User: What surface does this nanobody cover on its target, a helix-turn-helix domain-containing protein from Clostridioides difficile?

Target sequence: MATFGERFKFLRTEMNLTQDELVEKFNKVYLTSFNKSTISQYENNKRKPEINILENWADFFDVSIDYLLGRTLVRNHITTDEISKIIKSYESLPKEAQEHINSYIEFLVDRYKK

Starting nanobody: QVQLQESGGGLVQAGGSLRLSCAASGSPLSRYVNGWYRQAPGKLRELVAAITKRGRTTYADSVKGRFTISRDNAKNTVYLQMNSLKAEDTAVYYCNALNVLIPRDEEYWGQGTQVTVSS

Advisor: It covers a patch of helices and adjoining loops. The binder's CDR3 lies by the target's Leu17, Lys25 and Lys28, while CDR2 faces Tyr30, Leu31 and the acidic Glu55, Asp59 and Asp62. Numbering is sequential along each chain, with no antibody scheme. All structures and outcomes here are computed, and none has been checked by experiment.

User: What does the binder edit Leu98→Tyr do? This CDR3 leucine rests against the target's Lys28.

Advisor: It is predicted to boost binding greatly, and the variant becomes the current lead. Tyrosine keeps the target's Lys28 and also reaches Val29, so its broad ring probably covers more nonpolar surface. The loop's contacts shift too: binder Pro103 meets target Asn16, while Val100 and Ile102 lose their packing against the target's Lys25 and Leu17.

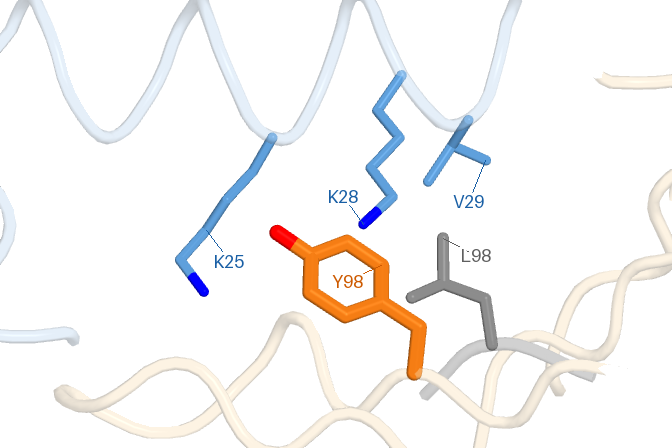
Leu98→Tyr near Lys25, Lys28 and Val29, with the old side chain gray, the new one orange and target residues blue. Each close-up shows one of several predicted models, with close polar atoms joined by dashes; the text counts only contacts that most of the models share.

User: How about Lys53→Gln/Arg56→Lys/Leu101→Val/Glu107→Gln? Lys53 grazes target Asp62 and Leu101 touches target Met15. Arg56 contacts the target's Glu55, Asn56 and Asp59, and Glu107 pairs with its Lys28.

Advisor: The variant is level with the current lead by the score and is set aside. Lys56 keeps a hydrogen bond to target Asn56, Val101 stays on Met15, and Gln53 has no lasting contact. Salt bridges to the target's Glu55, Lys28 and Lys25 disappear, so they may contribute little, perhaps because water competes for exposed charges.

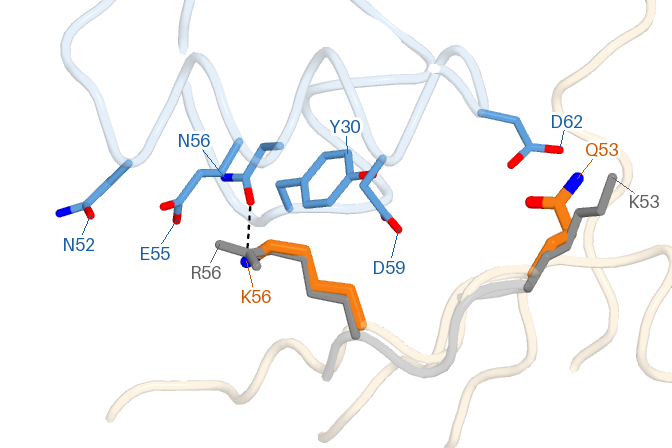
Arg56→Lys and Lys53→Gln beside the target's Glu55, Asn56, Asp59 and Asp62.

User: And Arg56→Lys/Leu101→Arg/Glu107→Gln, replacing three of those same residues?

Advisor: This one outperforms in silico and takes over as the current lead. The same salt bridges go, Arg101 lies against target Met15, and the backbone of binder Arg104 gains a hydrogen bond to target Lys25. It differs from the previous variant only at 53 and 101, so arginine at 101 or the retained Lys53 probably matters.

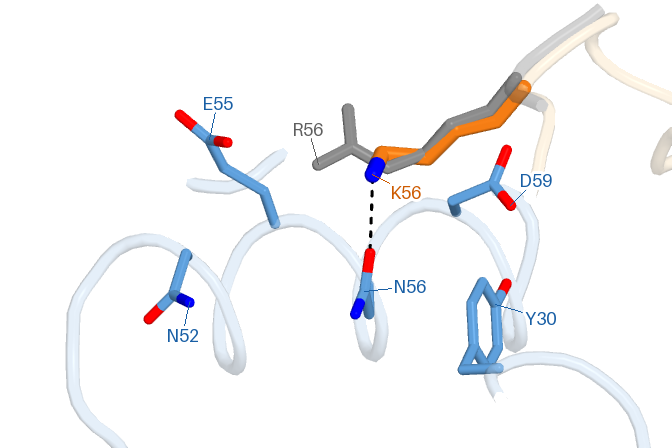
Arg56→Lys beside the target's Glu55, Asn56 and Asp59.

User: What about Lys56→Arg/Val100→Thr/Gln107→Asp? Lys56 contacts the target's Asn56 and Asp59, Val100 sits on its Phe60, and Gln107 brushes its Lys28.

Advisor: The combination is predicted to diminish binding. Thr100 stays on target Phe60, and salt bridges return from Arg56 to target Glu55, Asp107 to Lys28 and Asp105 to Lys25. The contacts don't explain the decline, but extra charge pairs are evidently no guarantee of a gain.

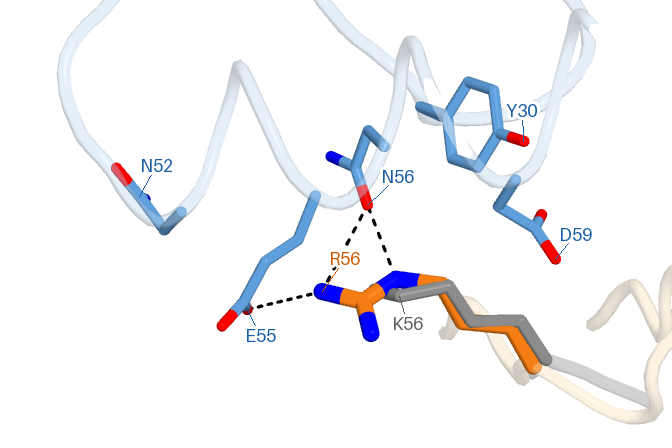
Lys56→Arg with the target's Glu55, Asn56 and Asp59.

User: How does Lys56→Pro/Tyr98→Arg/Val100→Ala/Asp105→Gly fare? The first three touch the target's Asn56, Val29 and Phe60, among others, and Asp105 just reaches its Lys28.

Advisor: It is far inferior by the score, and the model cannot place the binder reliably. Proline may distort CDR2, arginine brings positive charge near the target's lysines, and alanine offers Phe60 less surface. Any of these could contribute.

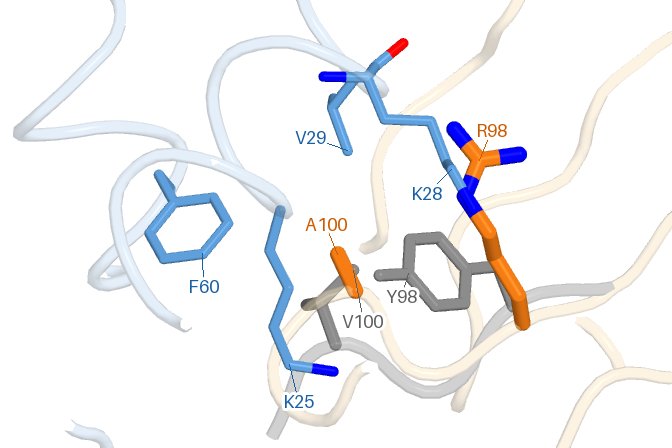
Val100→Ala and Tyr98→Arg, overlaid on the lead's pose, near the target's Lys28, Val29 and Phe60.

User: What does Val100→Thr do alone, against the target's Phe60?

Advisor: Predicted binding is essentially unchanged, so the current lead stays. Threonine has valine's branched shape and keeps the contact. That suggests the earlier decline with Lys56→Arg/Val100→Thr/Gln107→Asp involves its other edits.

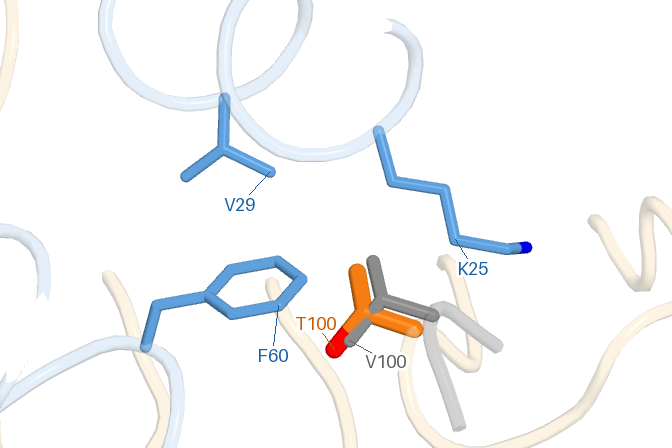
Val100→Thr among the target's Lys25, Val29 and Phe60.

User: Now take Lys53→Ser/Thr58→Ile/Val100→Thr/Arg104→Gly. Lys53 has no stable partner and Val100 meets target Phe60. Thr58 touches the target's Tyr30 and Leu31 and hydrogen-bonds to its Val29 backbone, while Arg104's backbone bonds to its Lys25.

Advisor: The variant is superior by the score, and all four edits enter the current lead. Ile58 gives up the hydrogen bond but keeps Tyr30 and Leu31, nonpolar partners that plausibly suit it. Gly104 preserves the backbone bond, Thr100 stays on Phe60, and Ser53 remains free. Binder Arg54 loses a bond to the target's Val63 backbone. No single edit can take the credit.

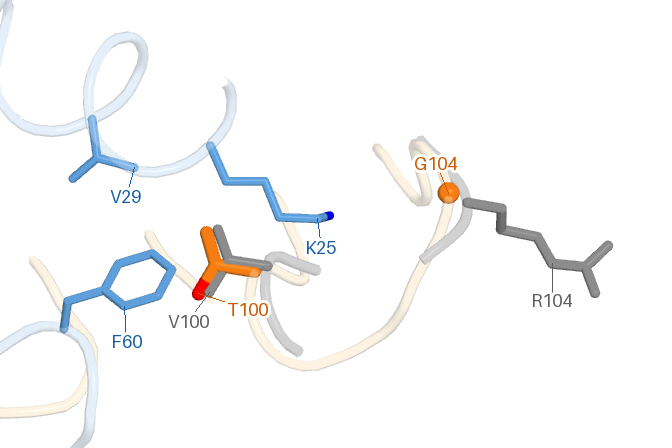
Val100→Thr and Arg104→Gly near the target's Lys25, Val29 and Phe60.

User: What happens with Val33→Ile/Arg54→Lys/Ile102→Gln? Val33 in CDR1 touches target Val29, and Ile102's backbone bonds to target Lys25. Arg54 rests on the target's Asp59, pairs with Asp62 and hydrogen-bonds to Asn76.

Advisor: It underperforms badly in silico, although most contacts persist. Lys54 keeps the salt bridge and trades target Asn76 for the Val63 backbone, and Gln102 keeps its backbone bond. The larger Ile33 might crowd Val29, but the contacts reveal no clear cause.

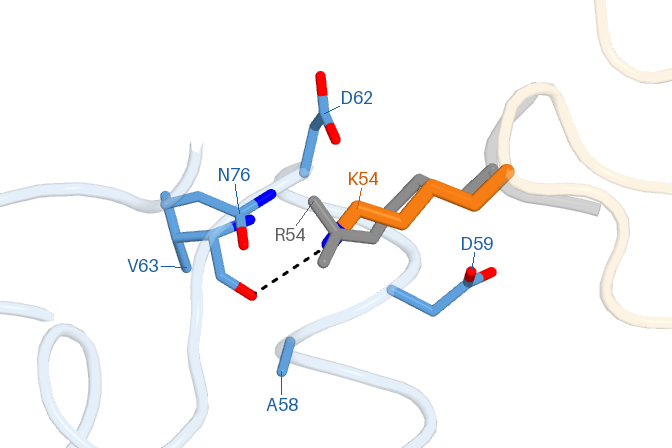
Arg54→Lys by the target's Asp59, Asp62, Val63 and Asn76.

User: And Arg54→His/Thr100→Asp/Arg101→Glu/Gly104→Ser? Arg54 pairs with target Asp62 and Thr100 touches target Phe60. Arg101 lies on the target's Met15 and bonds to its Phe60 backbone, and Gly104 bonds to its Lys25.

Advisor: These edits are predicted to diminish binding sharply, and no dependable pose emerges. Exchanging two arginines for weaker or opposite charge, and adding an aspartate, probably clashes with the acidic surface around the target's Asp59 and Asp62.

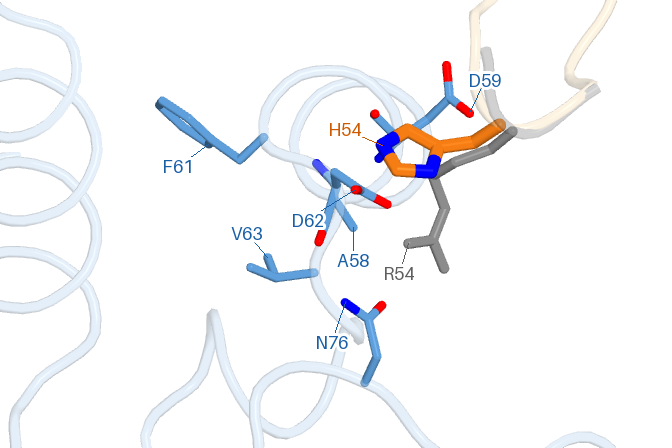
Arg54→His, overlaid on the lead's pose, near the target's Asp59, Asp62 and Asn76.

User: What about Ile58→Phe, where isoleucine nestles against the target's Tyr30 and Leu31?

Advisor: By the score, it is much inferior. The ring keeps target Tyr30 but leaves Leu31 and touches Asn56 instead. New hydrogen bonds elsewhere, to the target's Val63 and Lys25, do not compensate. This spot seems to need a particular shape as well as nonpolar character.

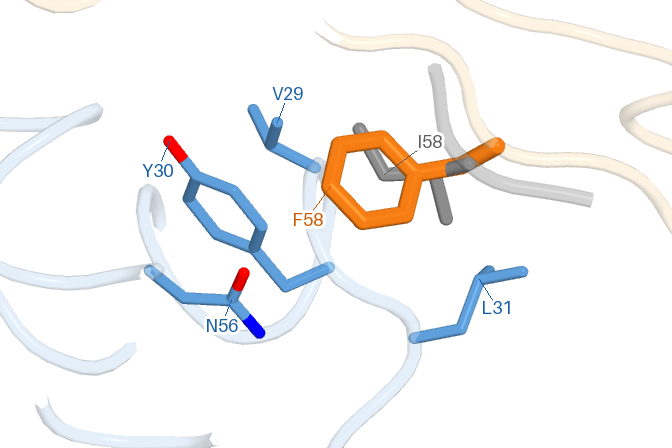
Ile58→Phe among the target's Tyr30, Leu31 and Asn56.

User: How does Ala50→Val/Ile58→Leu/Gly104→Ser compare? Ala50 skims target Val29, Ile58 spans the target's Tyr30 and Leu31, and Gly104 bonds to its Lys25.

Advisor: The variant underperforms by a wide margin in silico. Val50 still only skims Val29 and Ser104 keeps the backbone bond, but Leu58 loses target Leu31, as phenylalanine does. Threonine and isoleucine both branch close to the backbone and both reach Leu31, so that shape may matter, though the other edits could share the blame.

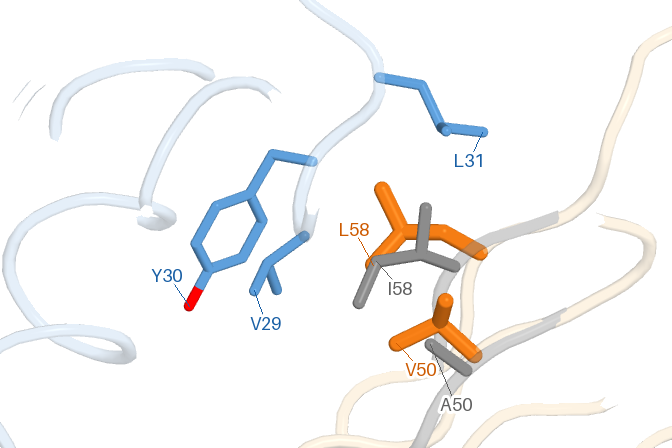
Ile58→Leu and Ala50→Val by the target's Val29, Tyr30 and Leu31.

User: What does Arg54→Lys do by itself, given arginine's contacts with the target's Asp59, Asp62 and Asn76?

Advisor: It ties in silico, and the current lead keeps arginine. Lysine lets go of Asp59 and Asn76 but holds the salt bridge to Asp62, while binder Asn99 gains a backbone bond to target Lys25. Positive charge may be the main need here. The earlier drop with Val33→Ile/Arg54→Lys/Ile102→Gln therefore probably involves 33 or 102.

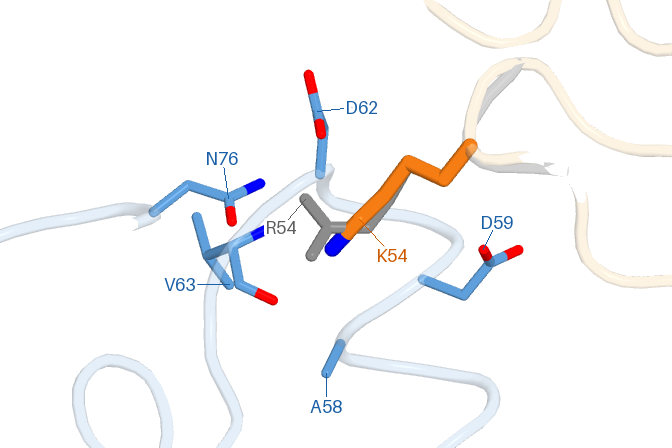
Arg54→Lys with the target's Asp59, Asp62 and Asn76.

User: Consider Ala50→Gly/Lys56→Ile/Tyr98→Asp/Ile102→Ser. Ala50 is at the edge of target Val29, and Lys56 meets the target's Asn56 and Asp59. Tyr98 covers its Lys28 and Val29, and Ile102 bonds to its Lys25.

Advisor: The set is predicted to diminish binding severely. Asp98 forms a salt bridge with target Lys28 but leaves Val29, as does Gly50. Ile56 loses the bond to Asn56, while Ser102 keeps its backbone bond. Given tyrosine's earlier gain, losing the ring is a likely contributor.

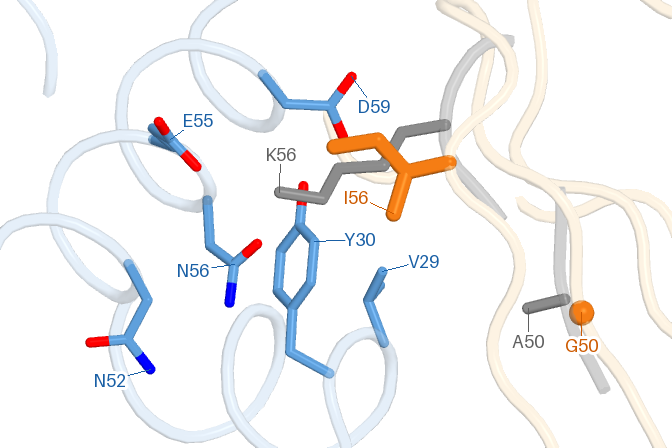
Lys56→Ile and Ala50→Gly near the target's Val29, Asn56 and Asp59.

User: What of Thr100→Asn/Arg101→Leu/Pro103→Thr/Gln107→Ala? Thr100 and Arg101 engage the target's Phe60 and Met15, Pro103 lies on its Asn16 and Leu17, and Gln107 hydrogen-bonds to its Lys28.

Advisor: It falls far short by the score, with the binder's position left uncertain. Several CDR3 contacts change at once, and losing proline may loosen the loop, but the individual effects cannot be separated.

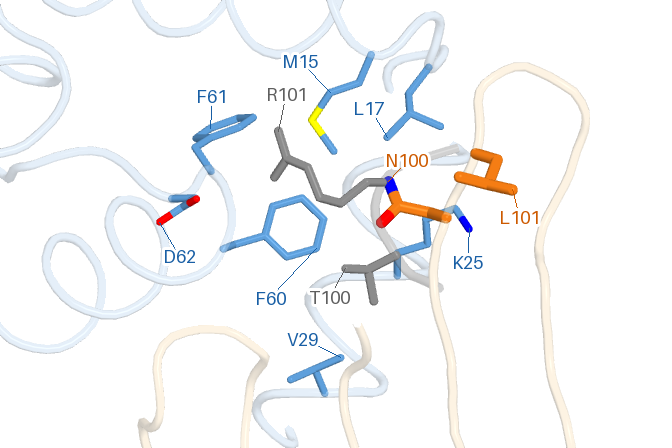
Thr100→Asn and Arg101→Leu, overlaid on the lead's pose, near the target's Met15, Leu17 and Phe60.

User: And Arg54→Glu/Lys56→Ser/Tyr59→Lys? Arg54 and Lys56 face the target's Asp62, Asp59 and Asn56, while binder Tyr59 grazes target Leu31.

Advisor: In silico it underperforms heavily and yields no trustworthy pose. Glutamate would face the target's aspartates just as the neighboring lysine is removed, so charge repulsion is a reasonable inference.

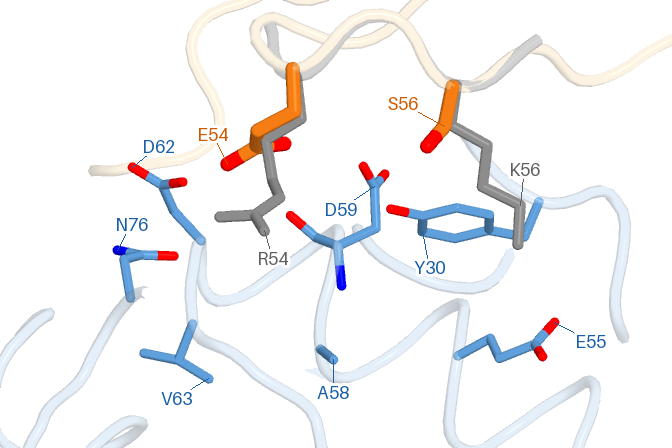
Arg54→Glu and Lys56→Ser, overlaid on the lead's pose, by the target's Glu55, Asp59 and Asp62.

User: What does Ile102→Val do? The isoleucine bonds to target Lys25 through its backbone.

Advisor: The score shows no real difference, and isoleucine stays. Valine makes the same bond, which does not use the side chain, so this small trim seems tolerated.

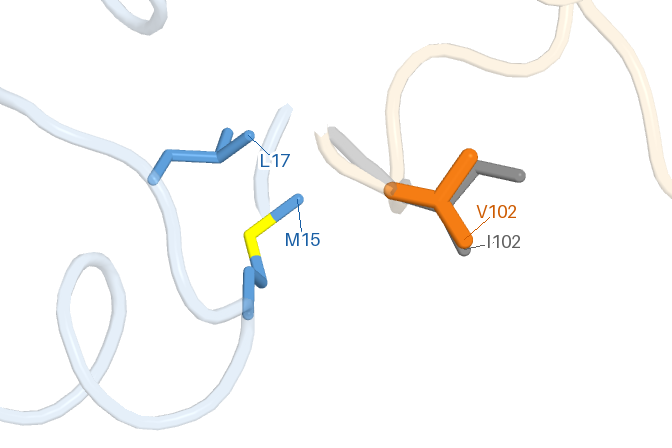
Ile102→Val near the target's Met15 and Leu17.

User: How about Arg101→Leu alone? Arginine lies along target Met15 and hydrogen-bonds to the target's Phe60 backbone.

Advisor: This return to the starting residue is predicted to diminish binding. Leucine keeps Met15 but has no side-chain donor for the backbone bond. Arginine apparently serves with both its nonpolar stem and its polar tip, which fits the gain seen on its arrival.

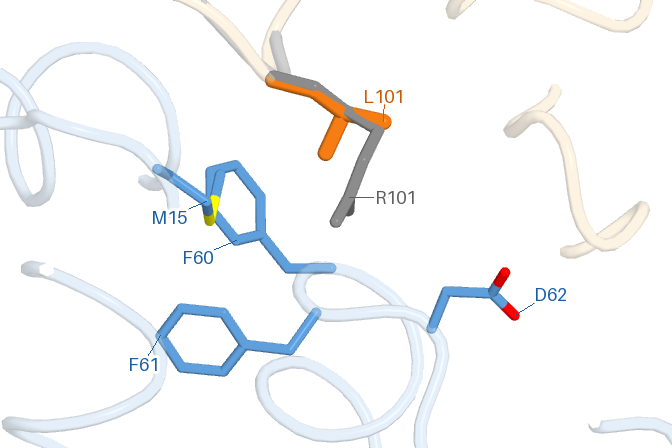
Arg101→Leu beside the target's Met15, Phe60 and Asp62.

User: What happens with Thr52→Gln/Arg54→Lys/Pro103→Ile? Thr52 touches target Tyr30 and hydrogen-bonds to target Asp59. Arg54 pairs with the target's Asp62, and Pro103 meets its Asn16 and Leu17.

Advisor: The variant is greatly inferior by the score, and its placement is unresolved. Since Arg54→Lys is neutral alone, suspicion falls on the other edits. Glutamine may be too long for threonine's niche, or isoleucine may reshape CDR3.

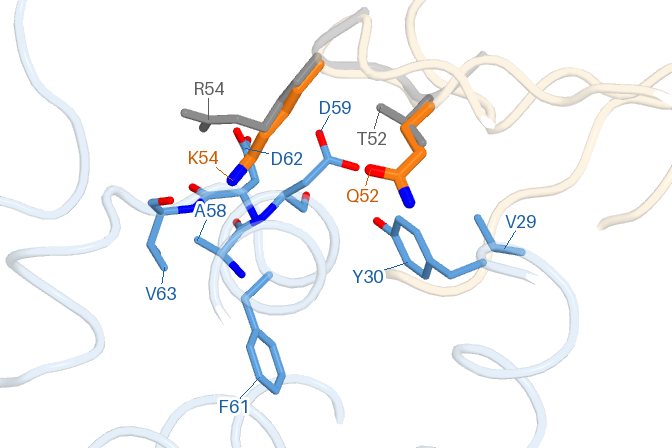
Arg54→Lys and Thr52→Gln, overlaid on the lead's pose, near the target's Tyr30, Asp59 and Asp62.

User: Which design comes out best overall?

Advisor: The current lead, carrying Lys53→Ser/Arg56→Lys/Thr58→Ile/Leu98→Tyr/Val100→Thr/Leu101→Arg/Arg104→Gly/Glu107→Gln. It far outperforms the starting nanobody in silico, and its interface is modelled with confidence.

Final sequence: QVQLQESGGGLVQAGGSLRLSCAASGSPLSRYVNGWYRQAPGKLRELVAAITSRGKTIYADSVKGRFTISRDNAKNTVYLQMNSLKAEDTAVYYCNAYNTRIPGDEQYWGQGTQVTVSS

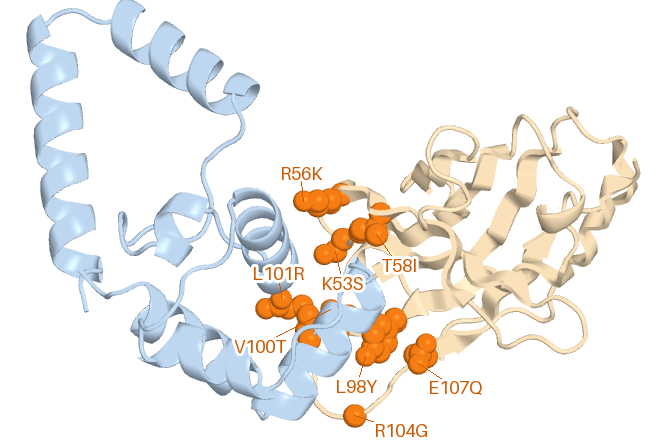
The final complex, with the target pale blue, the binder pale orange and side chains that differ from the start as orange spheres.

User: So what does this target want from a binder?

Advisor: The predictions favor close nonpolar packing beside well-placed positive charge. Single edits give the clearest support to tyrosine at binder position 98 over target Lys28 and Val29, isoleucine rather than phenylalanine at 58 against Tyr30 and Leu31, and arginine at 101 reaching Met15 and the Phe60 backbone. Position 54 accepts arginine or lysine opposite target Asp62, and 100 accepts valine or threonine against Phe60.

With less direct evidence, they favor keeping the binder's Val33 on target Val29, Thr52 and Lys56 by Asp59, and Pro103 on Asn16 and Leu17, along with the CDR3 backbone bonds to Lys25. They disfavor acidic residues facing the target's aspartates, side chains at 58 that miss Leu31, and trading packing for salt bridges to the target's lysines.